# Substitutions in a nanobody against a DUF2283 domain-containing protein

A tyrosine on a β-strand marks the site on this DUF2283 domain-containing protein, its ring lying among hydrophobic and acidic side chains. The binder was a 117-residue nanobody (VHH), numbered sequentially along its chain. All structures and outcomes here were predicted by computer, and none was tested at the bench.

Target sequence: MEISYDKDADALYIEFRKGTFARNKKLDDHTIFDLDSDGNLLGIELLNVSRRIPRDSISKVSVRNISLVTEN

Starting nanobody: DVQLVESGGGVVQPGGSLRLSCVASGYPVSQLVMGWYRQAPGKEREKVAHISPLGFPDYADSAKGRFTISRDESKNTVYLQMNSLRPEDTAAYYCRALRLPGFRIYWGQGTLVTVSS

Computed backbone of the complex, before any changes:
């Protein structure tokens, strides 16, 4: 999983998997889900991020209740 | 895979207006964060305005009240309407596209705006 942020655009992308983009679904004016042809979630586009997500939440990632994932 | 071509630059007197155009190809502007940047001689490149994939604009303080970003999806084109131009607006203006899937940034080659009497 890869998280990318552009401070000038105030836009964040969460990539769950590589795949061929087929369509997107708008949740609201600032949140878009990107899907492949089978409906699998490829990633999430977040806009207007600095007004909606605390910076400390972006700089730290915790994974819980997943026995197959090793935290660093 | 995204190409950007700017036009509309030129020489204008203080208080004048110009409209810049950026024609995108290879990807719909409705799926990109589109923006305008400028670089004056001897200065760093700076953000002027962005428009989100869903059509919401955002402006740098220097542009608010004078500049308007817009787009025409049928022509796959983004515009910057610049009013009340001042000599300090003299710069090369660049179109920028951000494609969030894959997180790729594309730049145009720029169009020159000169504000002088």

Initially, the nanobody's CDR3 lay across the target's Tyr13 and neighboring strands, with Arg96 forming a salt bridge to target Asp6. Framework residues and CDR2 met the target's Asp8 loop, and CDR2 also reached its Asp29 and His30. Each step made one substitution in the parent, the best design up to that point.

## Step 1: Pro101 to Phe

Changing Pro101 to Phe in CDR3 was computed to be favorable. Proline had rested on the target's Tyr13, whereas the phenyl ring reached its Phe21, Asp34 and Leu42. Covering this largely hydrophobic patch probably outweighed a contact lost between binder Leu54 and target Ile32. This variant became the parent.

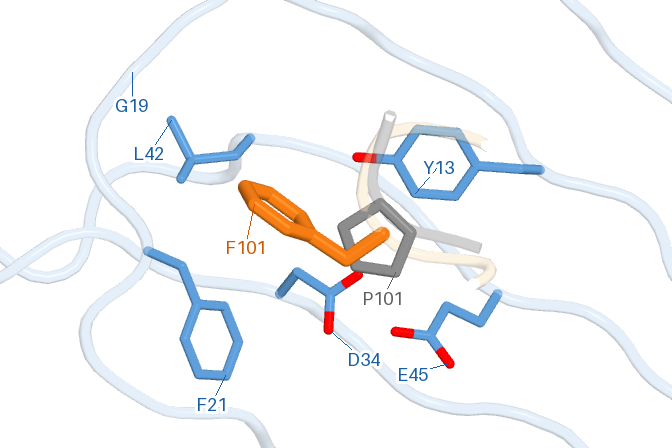
Pro101 to Phe near target Tyr13, Phe21, Asp34 and Leu42, with the old side chain gray, the new one orange and target residues blue. These views use one predicted model apiece and draw its polar contacts as dashes; the text goes by what most predictions agree on, which may be fewer bonds.

## Step 2: His50 to Arg

With His50 to Arg in CDR2, the modelled interaction got weaker. Histidine had hydrogen-bonded to the backbone of target Asp8 and lain against Asp8 and Ala9. Arginine bonded to the Ala9 backbone instead and let go of Asp8, suggesting that fit mattered more here than a positive charge. His50 stayed.

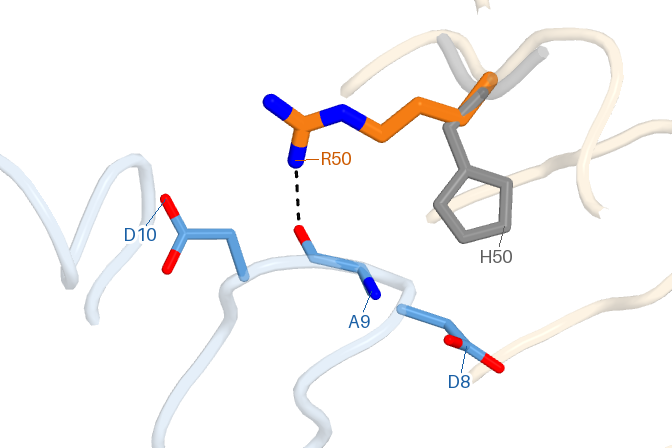
His50 to Arg beside target Asp8, Ala9 and Asp10.

## Step 3: Val33 to Ile

Val33 to Ile in CDR1 was predicted to be tolerated, without gain. Valine only grazed the target's Ala9 and Leu47, and the longer isoleucine settled against both. Meanwhile, binder Leu54 lost target Lys26 and binder Phe56 lost Asp29, perhaps cancelling the benefit. The parent was kept.

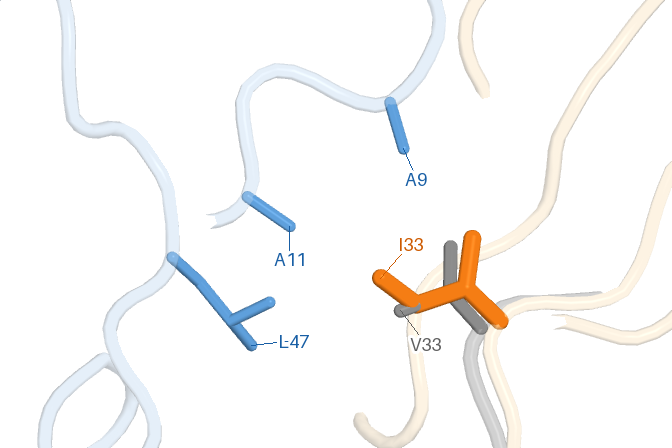
Val33 to Ile near target Ala9, Ala11 and Leu47.

## Step 4: Phe103 to Asn

Phe103 to Asn in CDR3 came out far behind in the prediction. The ring had spanned the target's Ser4, Tyr5, Asp6 and Tyr13, while the small amide scarcely reached Ser4. New contacts from binder Gln31 to target Phe21 and Leu54 to Ile32 evidently could not replace that broad cover, and Phe103 remained.

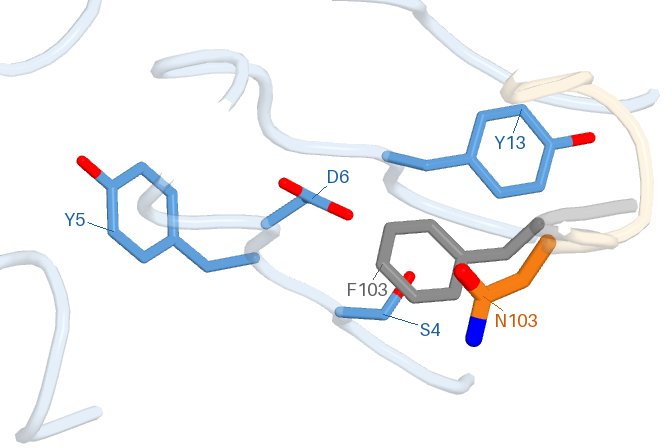
Phe103 to Asn with target Ser4, Tyr5, Asp6 and Tyr13.

## Step 5: Gly102 to Tyr

The modelled interface deteriorated when Gly102 in CDR3 became Tyr. Glycine had hardly touched target Tyr13. Tyrosine leaned on Tyr13 and Glu15 and hydrogen-bonded to the backbone of Arg17 and Gly19, while binder Leu100 gained target Leu47. These added contacts do not explain the decline, though a bulky residue may have strained the loop. Glycine was retained.

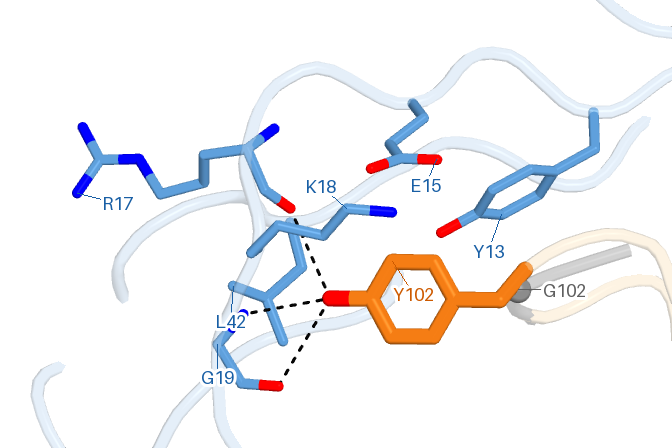
Gly102 to Tyr among target Tyr13, Glu15, Arg17 and Gly19.

## Step 6: Val33 to Tyr

Val33 to Tyr was computed to be unfavorable and was dropped. Where valine had brushed the target's Ala9 and Leu47, tyrosine pressed on Ala9 and hydrogen-bonded to its backbone, but left Leu47. Since isoleucine was tolerated, this spot may suit a compact aliphatic group better than a long ring.

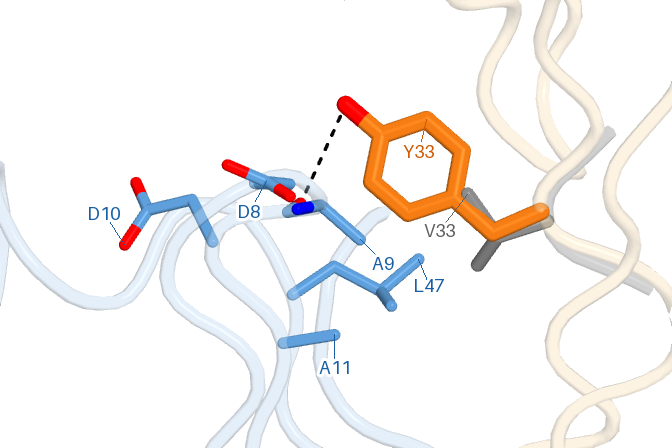
Val33 to Tyr near target Ala9 and Leu47.

## Step 7: Gly102 to Ala

Gly102 to Ala left the prediction about level. Like glycine, alanine only skimmed target Tyr13, and it added a faint touch on Glu15. There seemed to be room for a methyl group but little for it to do, so the parent stood.

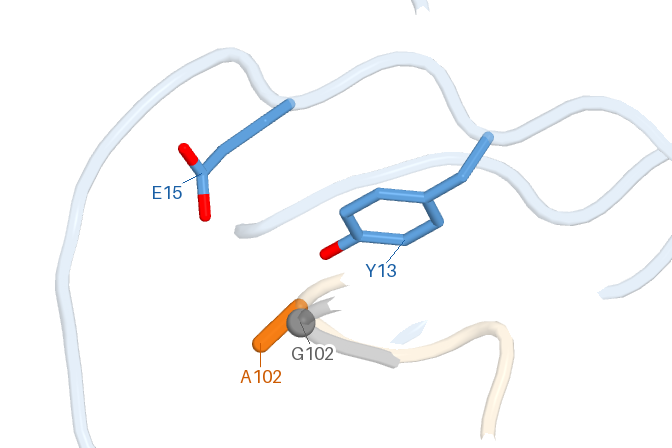
Gly102 to Ala beside target Tyr13 and Glu15.

## Step 8: Phe103 to Gly

Phe103 to Gly was predicted to be severely damaging and was discarded. The variant could not be placed on the target with confidence, so its contacts are unknown. Removing the ring that had covered the target's Ser4, Tyr5, Asp6 and Tyr13 presumably took away an anchor, and may also have loosened CDR3.

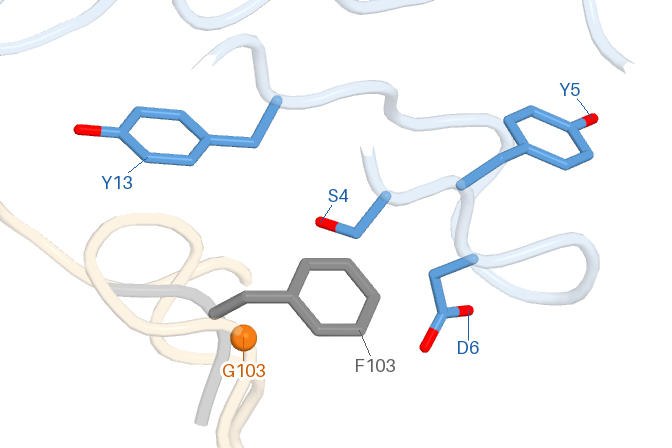
Phe103 to Gly with target Ser4, Tyr5, Asp6 and Tyr13.

## Step 9: Leu98 to Asn

Leu98 to Asn in CDR3 fell far behind in the prediction, leaving no reliable binding geometry. Leucine had lain against target Asp6, the partner of binder Arg96. That modest contact hardly accounts for so large a loss, but leucine may have sheltered the salt bridge or supported the loop in a way a polar amide could not. Leu98 was kept.

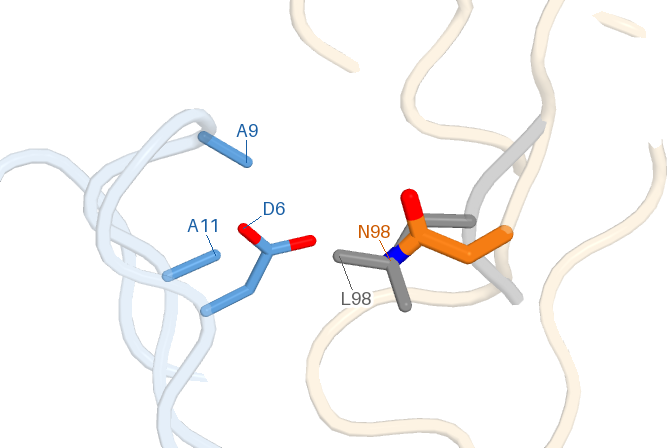
Leu98 to Asn, with the variant laid onto the parent's pose, near target Asp6, Ala9 and Ala11.

## Step 10: Ile105 to Asn

Ile105 to Asn, late in CDR3, made no appreciable difference to the modelled interaction. Both side chains made only glancing contact with target Asp6, and elsewhere binder Leu54 regained target Ile32. The position appeared too peripheral for polarity to matter, and the substitution was not carried forward.

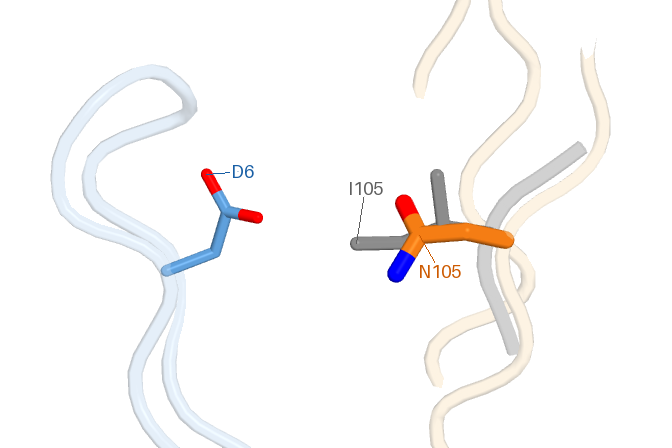
Ile105 to Asn near target Asp6.

## Step 11: Leu100 to Ile

Replacing Leu100 in CDR3 with Ile was computed to be neutral. Isoleucine kept leucine's contacts with the target's Ala11, Tyr13 and Glu45 and added Leu47, while binder Leu54 slipped off target Lys26. Either isomer seemed able to cover this strand surface, and leucine stayed.

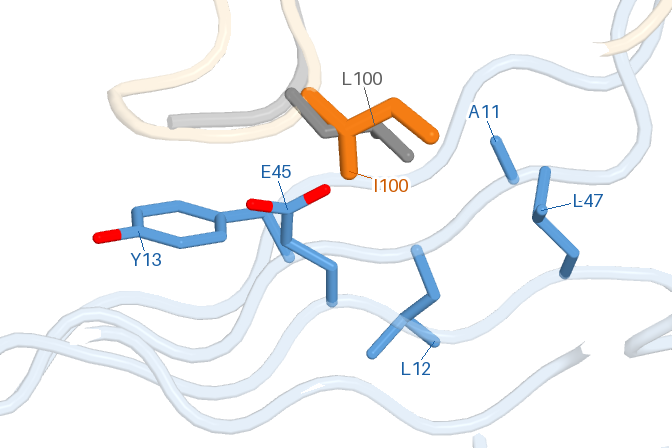
Leu100 to Ile over target Ala11, Tyr13, Glu45 and Leu47.

## Step 12: Leu54 to Asn

The modelled interface held steady with Leu54 to Asn in CDR2. Leucine had lain against the target's Lys26 and Asp29. Asparagine gave up Lys26 but stayed on Asp29 and hydrogen-bonded to its backbone, so this charged patch apparently did not require a hydrophobic partner. The parent was unchanged.

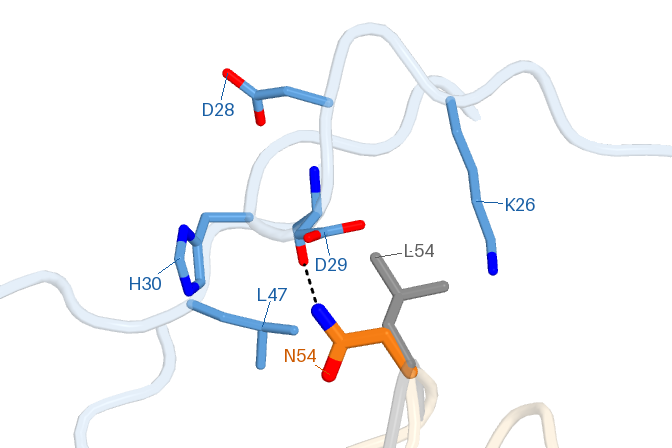
Leu54 to Asn beside target Lys26 and Asp29.

## Step 13: Phe103 to Leu

Phe103 to Leu weakened the modelled interaction and was set aside. Leucine held the target's Ser4, Tyr5 and Tyr13 but exchanged Asp6 for Ala11, while binder Leu100 shifted from Ala11 to Leu47. The loss was milder than with asparagine or glycine, suggesting that hydrophobic bulk did part of the flat ring's job.

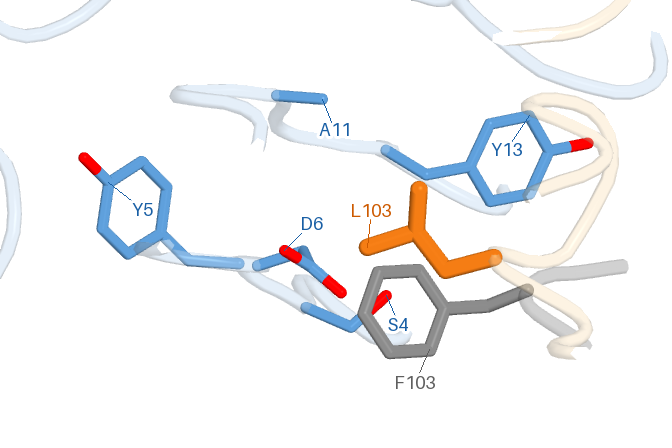
Phe103 to Leu with target Ser4, Tyr5, Asp6, Ala11 and Tyr13.

## Step 14: Leu54 to Val

Leu54 to Val was predicted to be tolerated, with no advantage. The shorter side chain kept target Asp29 and lost Lys26, and binder Leu100 picked up target Leu47. Once more the Lys26 contact looked dispensable, but the parent remained in place.

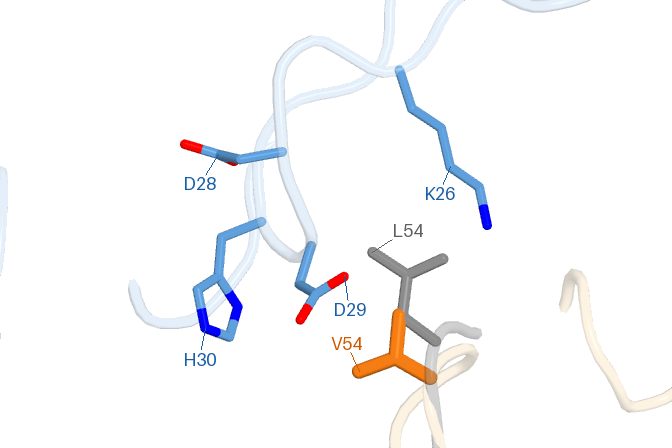
Leu54 to Val beside target Lys26 and Asp29.

## Step 15: Leu100 to Met

Leu100 to Met came out roughly even in the prediction and was not adopted. Methionine retained the target's Ala11 and Glu45 and traded Tyr13 for Leu47. Binder Gln31 also met target Phe21, and Leu54 met Ile32. The position seemed to accept medium-sized hydrophobic side chains of differing shape.

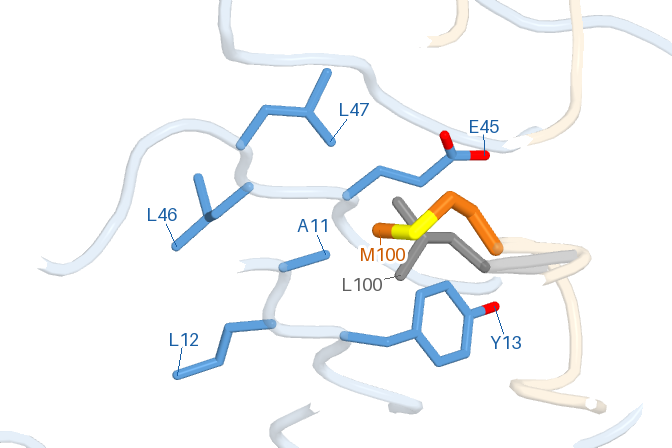
Leu100 to Met over target Ala11, Tyr13, Glu45 and Leu47.

## Step 16: Leu54 to Ala

Leu54 to Ala was predicted to be advantageous, and this variant became the parent. Alanine kept target Asp29 and released Lys26, while binder Phe56 gained target His30 and Leu100 gained Leu47. Valine had also shed Lys26 and brought in the Leu47 contact without benefit, so those changes alone do not explain the gain. Possibly only the smallest of these side chains let CDR2 settle with Phe56 against His30.

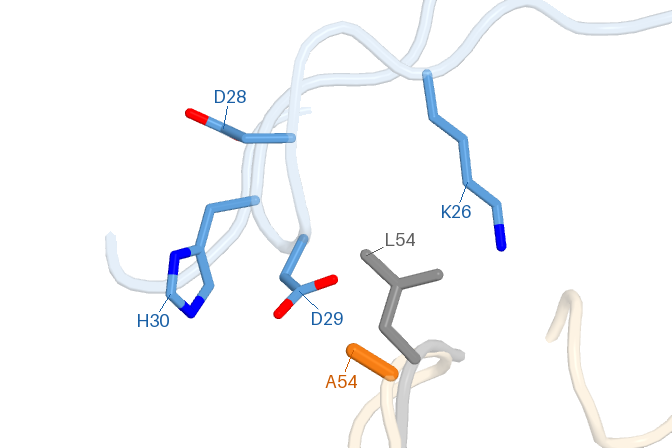
Leu54 to Ala near target Lys26, Asp29 and His30.

## Step 17: Phe103 to His

With Phe103 to His, the modelled interface deteriorated sharply. Histidine touched and hydrogen-bonded to target Ser4 but abandoned Tyr5, Asp6 and Tyr13. Binder Phe101, which in this parent also rested on Tyr13, lost that contact too. A smaller, polar ring was apparently a poor match for this surface, and Phe103 stayed.

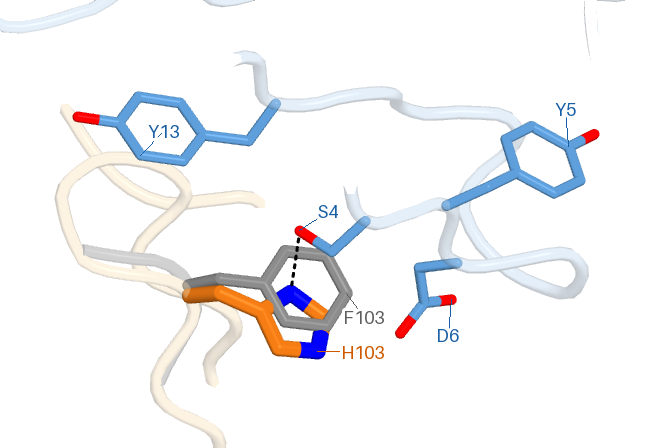
Phe103 to His with target Ser4, Tyr5, Asp6 and Tyr13.

## Step 18: Leu100 to Ile

Leu100 to Ile, now in the Ala54 parent, was again computed to be neutral. Leucine here covered the target's Ala11, Glu45 and Leu47, and isoleucine added Tyr13. The extra contact brought no evident benefit, and leucine was retained.

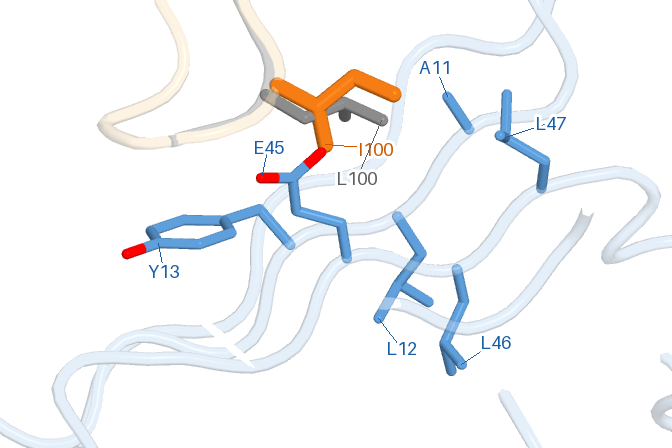
Leu100 to Ile over target Ala11, Tyr13, Glu45 and Leu47.

## The final design and what the target wants

The best design carried Pro101 to Phe and Leu54 to Ala. It came out far ahead of the start in the prediction, with a moderately confident modelled interface.

Final nanobody: DVQLVESGGGVVQPGGSLRLSCVASGYPVSQLVMGWYRQAPGKEREKVAHISPAGFPDYADSAKGRFTISRDESKNTVYLQMNSLRPEDTAAYYCRALRLFGFRIYWGQGTLVTVSS

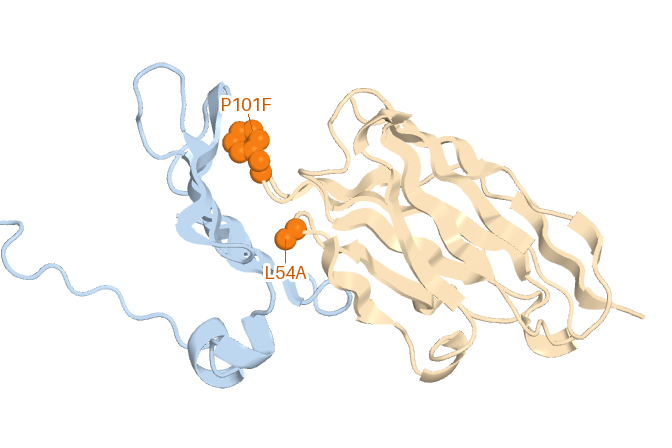
The final complex, with the target pale blue, the binder pale orange and the substituted side chains, Ala54 and Phe101, as orange spheres.

The predictions favored a hydrophobic CDR3 spread around the target's Tyr13. Binder position 103 needed phenylalanine across target Ser4 to Asp6 and Tyr13, and position 101 did better with a phenyl ring reaching target Phe21 and Leu42. Leucine was preferred to asparagine at 98, while leucine, isoleucine or methionine served at 100.

Outside CDR3, the predictions favored histidine over arginine at 50, against the target's Asp8 loop, and alanine at 54, beside its Asp29. Binder Arg96 paired with target Asp6, Tyr37 and Lys47 hydrogen-bonded to Asp8, and Pro53 and Phe56 added packing, though none of these was varied.

The changes to avoid, by these predictions, were smaller or polar residues at 103, asparagine at 98, and tyrosine at 33 or 102, where compact side chains sufficed. No substitution that introduced a new hydrogen bond improved the modelled interface.